Substitutions in a minibinder against a bacterial phage tail protein

Target, the phage tail protein: MALTAIGLCGRALIKLGATAIASFDDGSAEAEVAAALYGPTRDALLSANAWSFASVQATLPRLAEPPVADYANAFQLPAGFLRALGAGGEGRGRGLSYRIVGRTLLCDAGTVTLSYVGRPAEEDFPAFFDQALIARLAAEFCIPLTESSTRAELLAQQAESEFRRARQIDAQQDSQPGFEDFTLIDARS

Starting binder, 91 residues: SKFSQEMIIKMFAFRVHVDLIMMKDYGSKDEMKQVIAVIINAFNENFFSFSDEEIDEMASLIYDAFIKSKGSFEDFHKRVRKIVLETIARQ

Folding the sequences together gives this model.
Amino acid sequence: MALTAIGLCGRALIKLGATAIASFDDGSAEAEVAAALYGPTRDALLSANAWSFASVQATLPRLAEPPVADYANAFQLPAGFLRALGAGGEGRGRGLSYRIVGRTLLCDAGTVTLSYVGRPAEEDFPAFFDQALIARLAAEFCIPLTESSTRAELLAQQAESEFRRARQIDAQQDSQPGFEDFTLIDARS
Amino acid sequence: SKFSQEMIIKMFAFRVHVDLIMMKDYGSKDEMKQVIAVIINAFNENFFSFSDEEIDEMASLIYDAFIKSKGSFEDFHKRVRKIVLETIARQ
Repeated sequence: MALTAIGLCGRALIKLGATAIASFDDGSAEAEVAAALYGPTRDALLSANAWSFASVQATLPRLAEPPVADYANAFQLPAGFLRALGAGGEGRGRGLSYRIVGRTLLCDAGTVTLSYVGRPAEEDFPAFFDQALIARLAAEFCIPLTESSTRAELLAQQAESEFRRARQIDAQQDSQPGFEDFTLIDARS
Repeated sequence: SKFSQEMIIKMFAFRVHVDLIMMKDYGSKDEMKQVIAVIINAFNENFFSFSDEEIDEMASLIYDAFIKSKGSFEDFHKRVRKIVLETIARQ
């Protein structure tokens, strides 16, 4: 069963020896810390690797207003965009030069297909990513809840180990991104 | 929010440092700078108000701070604190 944001935070809080939360708004210190750090931690961990389950390709809509300088065209970044992996033009297999500014991509090509890391819903996170995220959340919650950077660094070392394992598992499934995340992960893990 | 500015900067620096430590073994400079920018954008939601130009500048400066700190979070935090406070002061 897929974990919610609250469930993931609860698991991380339990690892830290703190109390799980019922919501981000329940008035506890735990909820305040989780509300502040869950989103940044999730987005950073998604961005730290080109995850099969979070990698997307999309042809970008071209914007009517051109950039002020440097590039001929501006394009709209997709909803849920976290970071770029590469851009192709009208030909295939070529790395285009581009620049990202805010919510736009600047490029000389007339059409752009962007490969990027998106933000899937938590229900679509594979179990190996949940484990890495829970470990990282425990490390990140540590400083504001305990004021111990030393303990936070030890938890971060544990989270690094889980992250490496998650990368290895995700790489084993990389022949067809997105289609194999949950079924093949369960069959192969 | 109920966090002091000093705590927010420390949480931000730690968030960045952990990811750069992980990525140094496999990530490019550009990928690492993009992750820094992702984190700044996420902190802008509730804590910071940096513009896109400021984010681009900060990502480069924070990457350089990471290289100079040579894995020490204490040194990295000190450098990031300076970058954040100076960028705020110029707004």

The site is mostly helical. On the target, Val33, Ala36, Leu37, Pro40, Ala44, Ile143 and Pro144 offer nonpolar surface, while Arg136, Glu140 and Glu160 supply charges. The binder meets them mainly with its first two helices. All structures and binding outcomes here are computer predictions, not measurements.

Mutant 1. Weaker or stronger: the binder with isoleucine in place of Phe3 and glutamine in place of Ala42? Phe3, in the opening loop, rests on target Val33 and Ala36; Ala42, in helix 2, on target Pro40.

Result: Weaker than the start, by prediction. The binder shifts, Ile3 trades target Ala36 for Glu32, and Gln42 only grazes target Pro40 and Ala44. Either substitution may loosen the nonpolar fit.

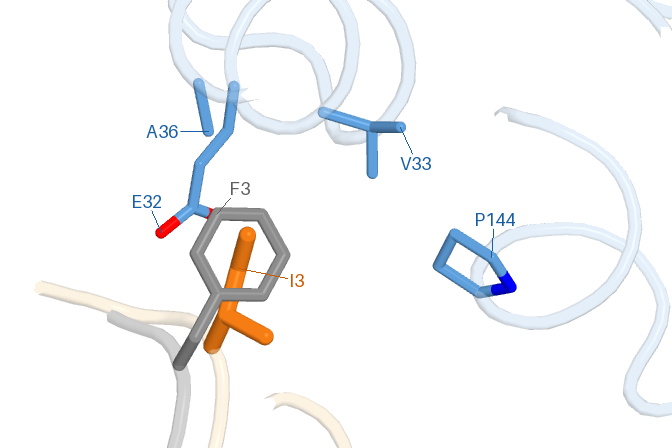
Isoleucine in place of Phe3 near target Glu32, Val33 and Ala36, with the old side chain gray, the new one orange and target residues blue. In every panel, a dashed line is a polar contact in that particular model; the description keeps to bonds found in a majority of the models.

Mutant 2. Would arginine in place of Phe3 and glutamine in place of Asp19 leave the binder binding any differently from the best design so far? Phe3 covers target Val33 and Ala36; Asp19, in helix 1, forms a salt bridge with target Arg136.

Result: Yes, far more weakly, as modelled. Arg3 hardly reaches the target, while Gln19 hydrogen-bonds to the backbone of target Ala44. Arginine probably suits the nonpolar patch poorly, though its effect is not isolated.

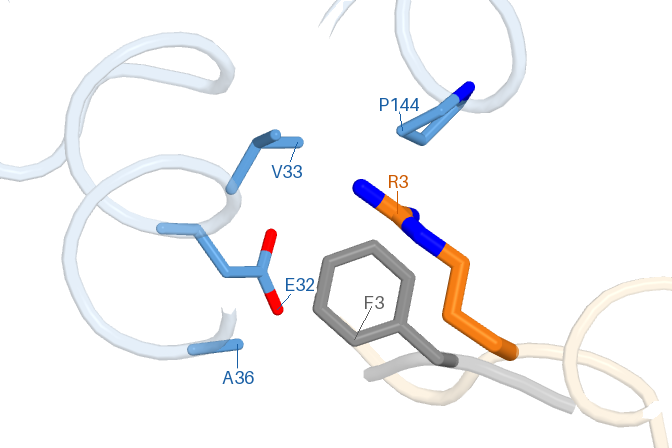
Arginine in place of Phe3, with target Glu32, Val33, Ala36 and Pro144.

Mutant 3. Is asparagine in place of Lys2, with valine in place of Met22, an upgrade or a downgrade for binding? Loop residue Lys2 touches target Glu32; Met22, in helix 1, spans target Arg136, Glu160 and Phe163.

Result: A large predicted downgrade. Asn2 makes a backbone hydrogen bond to target Glu32, and Val22 retains only target Glu160. Short, branched valine may lack the reach needed here.

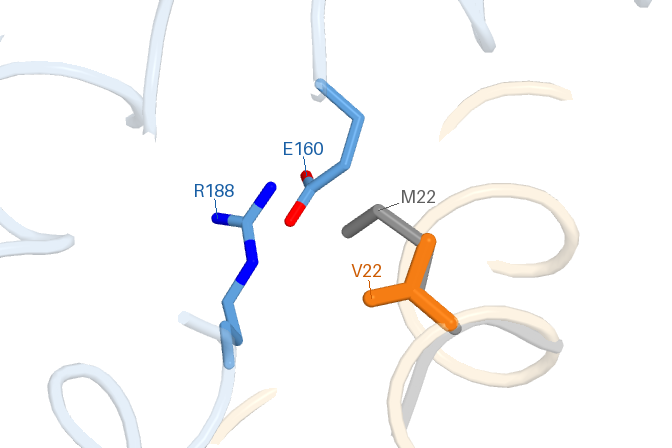
Valine in place of Met22 near target Glu160 and Arg188, with the old binder overlaid on the new pose.

Mutant 4. Weaker or stronger: the binder with glutamate in place of Lys2 and lysine in place of Glu31? Lys2 lies against target Glu32; Glu31, in helix 2, forms a salt bridge with target Arg83.

Result: Weaker, as computed. Glu2 stays against target Glu32 and adds a backbone hydrogen bond, but Lys31 finds no lasting partner. Both reversals turn opposite charges into like ones, a plausible cost.

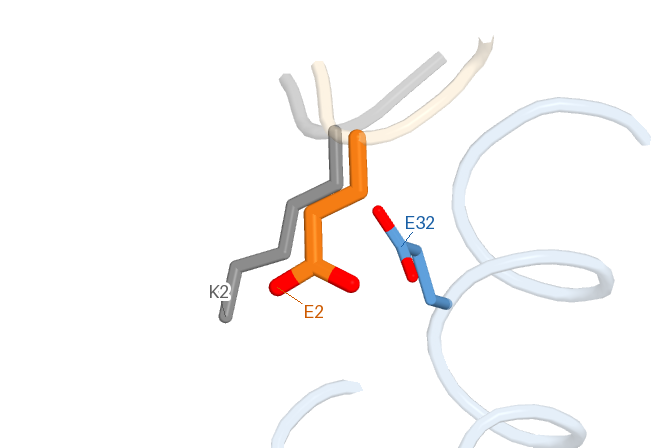
Glutamate in place of Lys2, beside target Glu32.

Mutant 5. Would tyrosine in place of Lys2 and isoleucine in place of Phe43 make the design bind any differently? Lys2 contacts target Glu32; Phe43, in helix 2, leans on target Pro40.

Result: Yes, it is predicted to bind more weakly. Tyr2 still meets target Glu32, but Ile43 disengages and binder Phe47 leaves target Ala36. Aromatic rings sit well against proline, so the missing ring may matter.

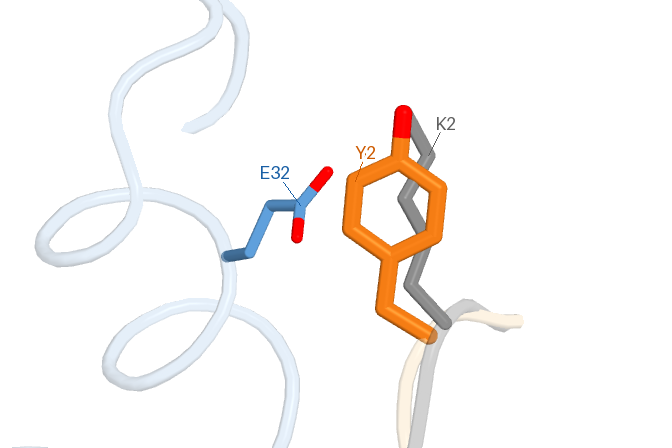
Tyrosine in place of Lys2, beside target Glu32.

Mutant 6. Is glutamine in place of Val38, with methionine in place of Ala42, an upgrade or a downgrade? In helix 2, Val38 nestles among target Asp43, Ser47 and Leu82, and Ala42 meets target Pro40.

Result: A predicted downgrade. Met42 keeps target Pro40, but Gln38 holds none of valine's contacts. Longer side chains may keep this helix from seating closely.

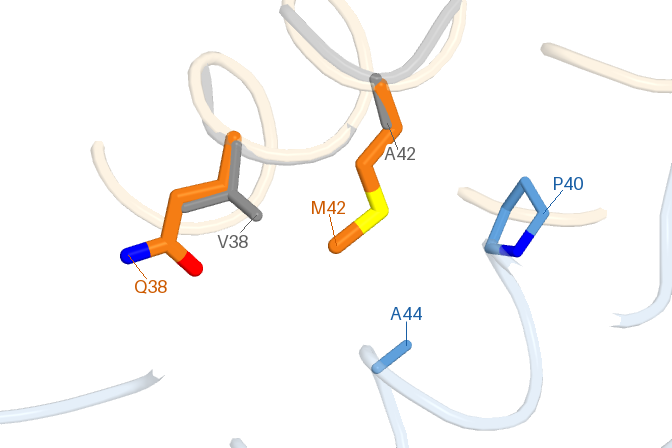
Glutamine in place of Val38 and methionine in place of Ala42 near target Pro40 and Ala44, with the old binder overlaid on the new pose.

Mutant 7. Weaker or stronger: the binder with serine in place of both Lys10 and Ala42? Lys10, in helix 1, lies along target Ile143 and hydrogen-bonds to target Ser149; Ala42 touches target Pro40.

Result: Far weaker, by prediction. Ser42 remains on target Pro40, whereas Ser10 loses both partners. Serine is probably too short to replace lysine's carbon chain and polar tip, although either substitution could contribute.

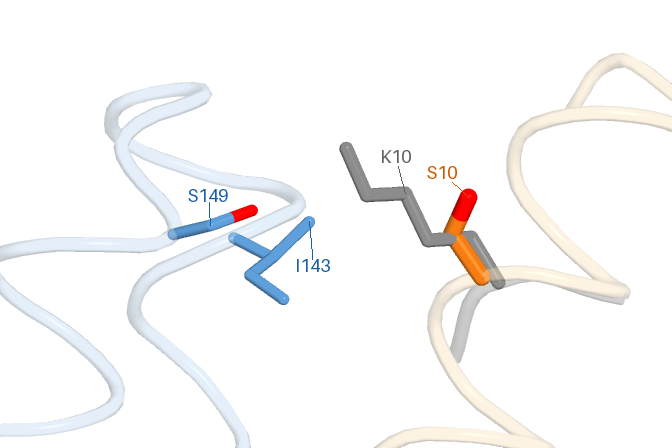
Serine in place of Lys10, with target Ile143 and Ser149.

Mutant 8. Would tryptophan in place of Arg15 and isoleucine in place of Asp19 change binding? Arg15, in helix 1, touches target Thr41, Ala44 and the like-charged Arg136, and forms a salt bridge with target Glu140. Asp19 pairs with target Arg136.

Result: Yes, modelled binding is weaker. Trp15 spreads over target Leu37, Pro40 and Thr41 and hydrogen-bonds to target Glu140; Ile19 meets target Ala44. Two bulky hydrophobic groups may serve this charged region poorly.

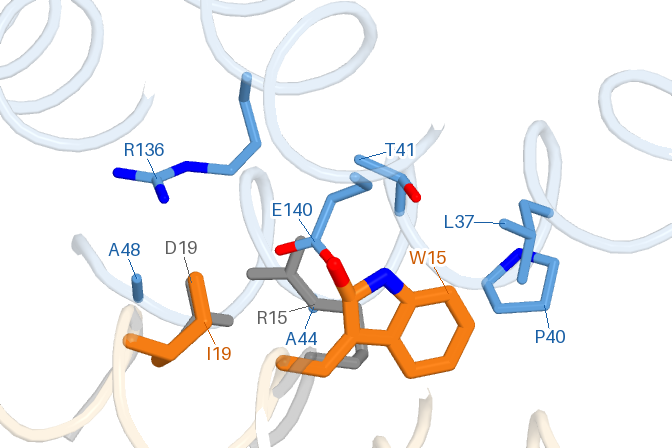
Tryptophan in place of Arg15 and isoleucine in place of Asp19, with target Leu37, Pro40, Ala44, Arg136 and Glu140.

Mutant 9. Is alanine in place of Met23, with isoleucine in place of Tyr26, an upgrade or a downgrade? Met23, in helix 1, touches target Ala48. Tyr26, in the following loop, hydrogen-bonds to that alanine's backbone and rests against target Phe163 and Arg167.

Result: A computed downgrade. Neither replacement keeps a stable contact, probably because both are too short to reach.

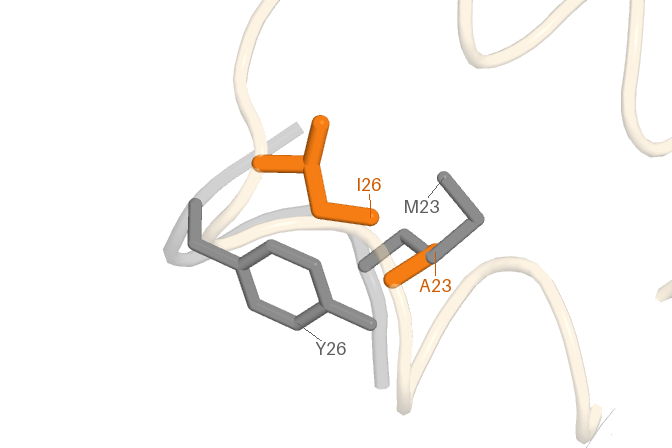
Alanine in place of Met23 and isoleucine in place of Tyr26, with the old binder overlaid on the new pose.

Mutant 10. Weaker or stronger: the binder with threonine in place of Val18 and serine in place of Asp19? In helix 1, Val18 contacts target Arg136 and Ala156, and Asp19 forms a salt bridge with that arginine.

Result: Far stronger, by prediction, and this mutant replaces the start as the best design so far. Thr18 keeps only target Arg136, and Ser19 just brushes target Ala44. These sparser contacts do not explain the gain; small, neutral polar groups may simply be easier to accommodate here.

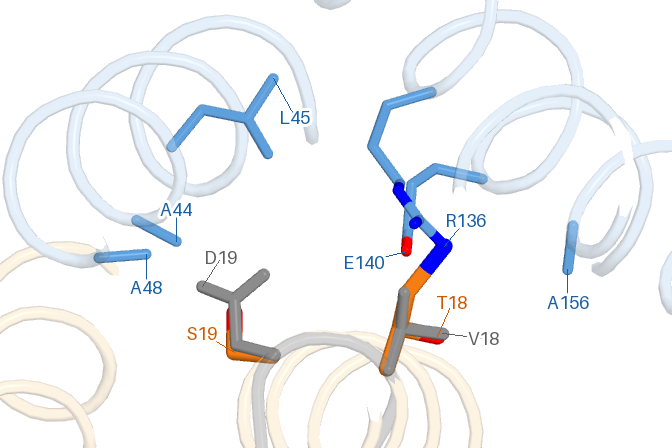
Threonine in place of Val18 and serine in place of Asp19, with target Ala44, Arg136 and Ala156.

Mutant 11. Would arginine in place of Lys2 and valine in place of Tyr26 leave binding any different from the best design so far? Lys2 now only skims target Glu32; Tyr26 still engages target Ala48, Phe163 and Arg167.

Result: Yes, predicted binding is far weaker. Arg2 gains a salt bridge with target Glu32, but Val26 retains only target Arg167. Together with mutant 9, this suggests that tyrosine's ring and hydroxyl matter.

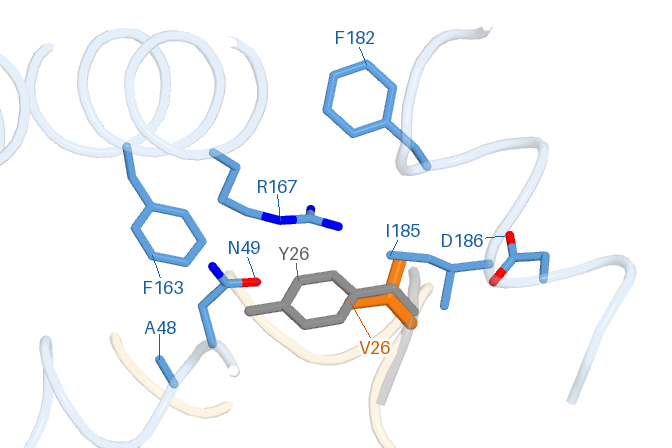
Valine in place of Tyr26, with target Ala48, Phe163 and Arg167.

Mutant 12. Is alanine in place of Lys10, with aspartate in place of Ala42, an upgrade or a downgrade? In the best design so far, Lys10 lies on target Ile143 and Ala42 on target Pro40.

Result: A large downgrade, as modelled. Ala10 loses contact, and Asp42, still on target Pro40, sits against the negative target Asp43. Lost packing and charge repulsion may both contribute.

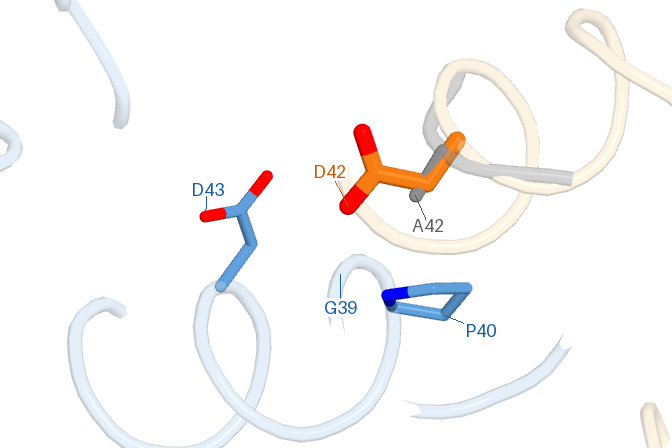
Aspartate in place of Ala42, with target Gly39, Pro40 and Asp43.

Mutant 13. Weaker or stronger: the binder with threonine in place of Arg15 and glutamate in place of Met22? Arg15 pairs with target Glu140 but lies close to the positive target Arg136; Met22 touches target Arg136 and Phe163.

Result: Stronger, by prediction, and both substitutions are carried forward. Thr15 hydrogen-bonds to target Glu140 and, through its backbone, to target Arg136. Glu22 forms a salt bridge with that arginine and touches target Glu160 and Phe163. Binder Ser19 gains a hydrogen bond to target Arg136, and binder Lys24 pairs with target Glu160. Giving the target's arginine a negative neighbour instead of a positive one likely helps.

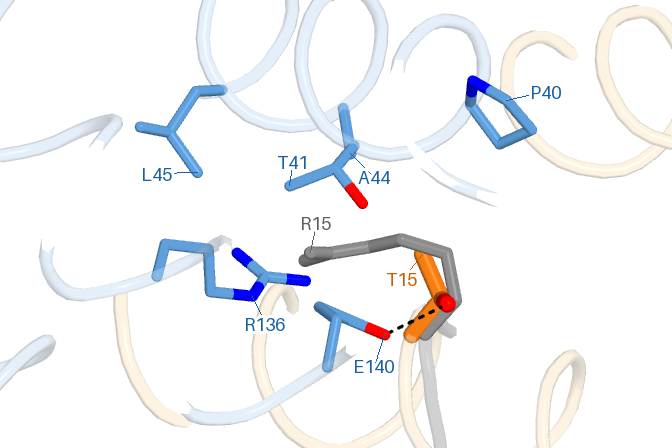
Threonine in place of Arg15, with target Thr41, Ala44, Arg136 and Glu140.

Mutant 14. Would leucine in place of Met11 and tyrosine in place of Phe73 make the design bind any differently? Met11, in helix 1, contacts target Leu37 and Pro144; Phe73, in helix 4, contacts target Glu153.

Result: No, predicted binding is essentially unchanged, and neither substitution is kept. Both replacements preserve those contacts. Leu11 adds target Ile143, while binder Met7 loses its hold on target Ile143, Pro144 and Glu147, so gains and losses may cancel.

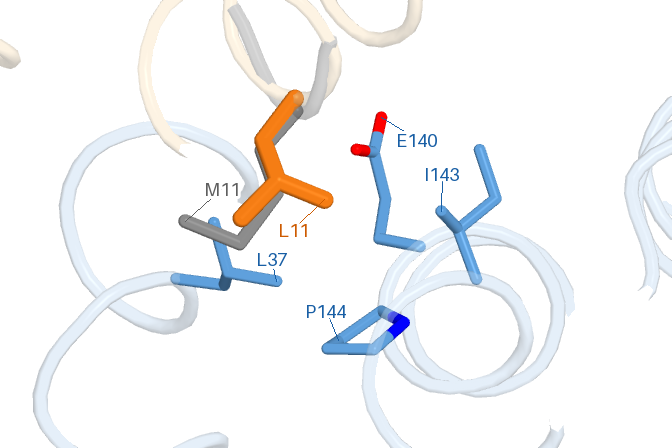
Leucine in place of Met11, with target Leu37, Ile143 and Pro144.

Mutant 15. Is glycine in place of Thr15, with valine in place of Ile39, an upgrade or a downgrade? Thr15 hydrogen-bonds to target Glu140 and Arg136; Ile39, in helix 2, rests on target Ala44.

Result: Neither; the prediction is a sideways move, and the mutant is not kept. Gly15 loses target Glu140 but keeps the backbone bond to target Arg136, and Val39 still reaches target Ala44. Threonine's side chain therefore seems dispensable.

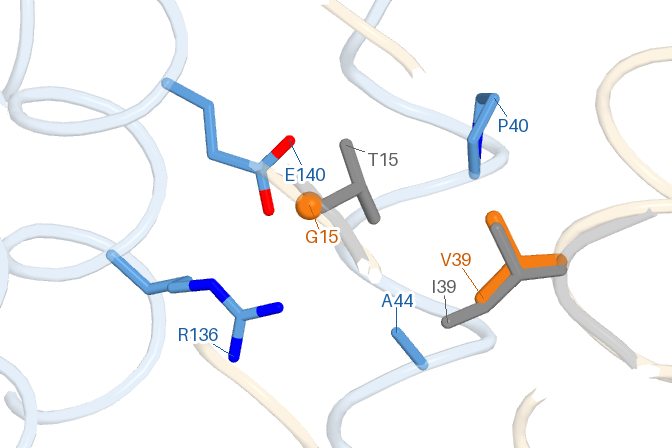
Glycine in place of Thr15 and valine in place of Ile39, with target Pro40, Ala44, Arg136 and Glu140.

The best design overall is mutant 13, carrying Thr15, Thr18, Ser19 and Glu22. Its interface is confidently modelled, and it is predicted to bind far more strongly than the start.

Final binder: SKFSQEMIIKMFAFTVHTSLIEMKDYGSKDEMKQVIAVIINAFNENFFSFSDEEIDEMASLIYDAFIKSKGSFEDFHKRVRKIVLETIARQ

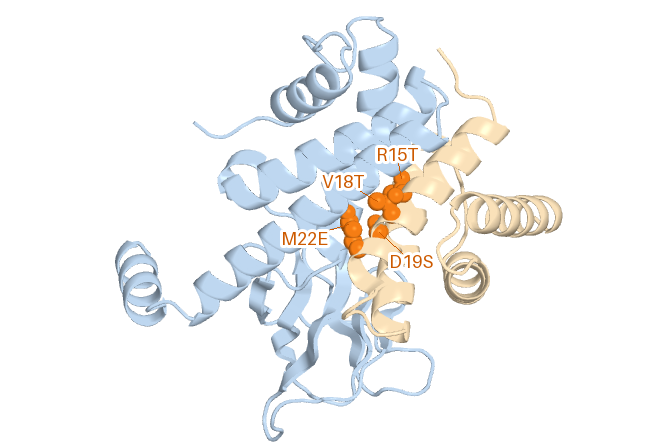
The final complex, with the target pale blue, the binder pale orange and side chains that differ from the start as orange spheres.

The predictions favor a binder that surrounds target Arg136 with small, uncharged residues at positions 15, 18 and 19 and a glutamate at 22. Substitutions came in pairs, so individual contributions remain inferences.

Around that polar centre, the favored binder keeps Phe3 on target Val33 and Ala36, hydrophobic residues at 7, 11 and 14 around target Ile143 and Pro144, and the long Lys10 along target Ile143. Binder Tyr26 links target Ala48, Phe163 and Arg167, while helix 2 supplies compact Val38 and Ala42 and aromatic Phe43. Leucine at binder position 11, valine at 39 and tyrosine at 73 appear tolerated.

The predictions argue against shortening binder residues 10 or 26, removing the rings at 3 or 43, or using valine at 22. They also disfavor bulky hydrophobic residues at 15 and 19, longer side chains at 38 and 42, and like charges beside target Asp43, Arg83 or Arg136.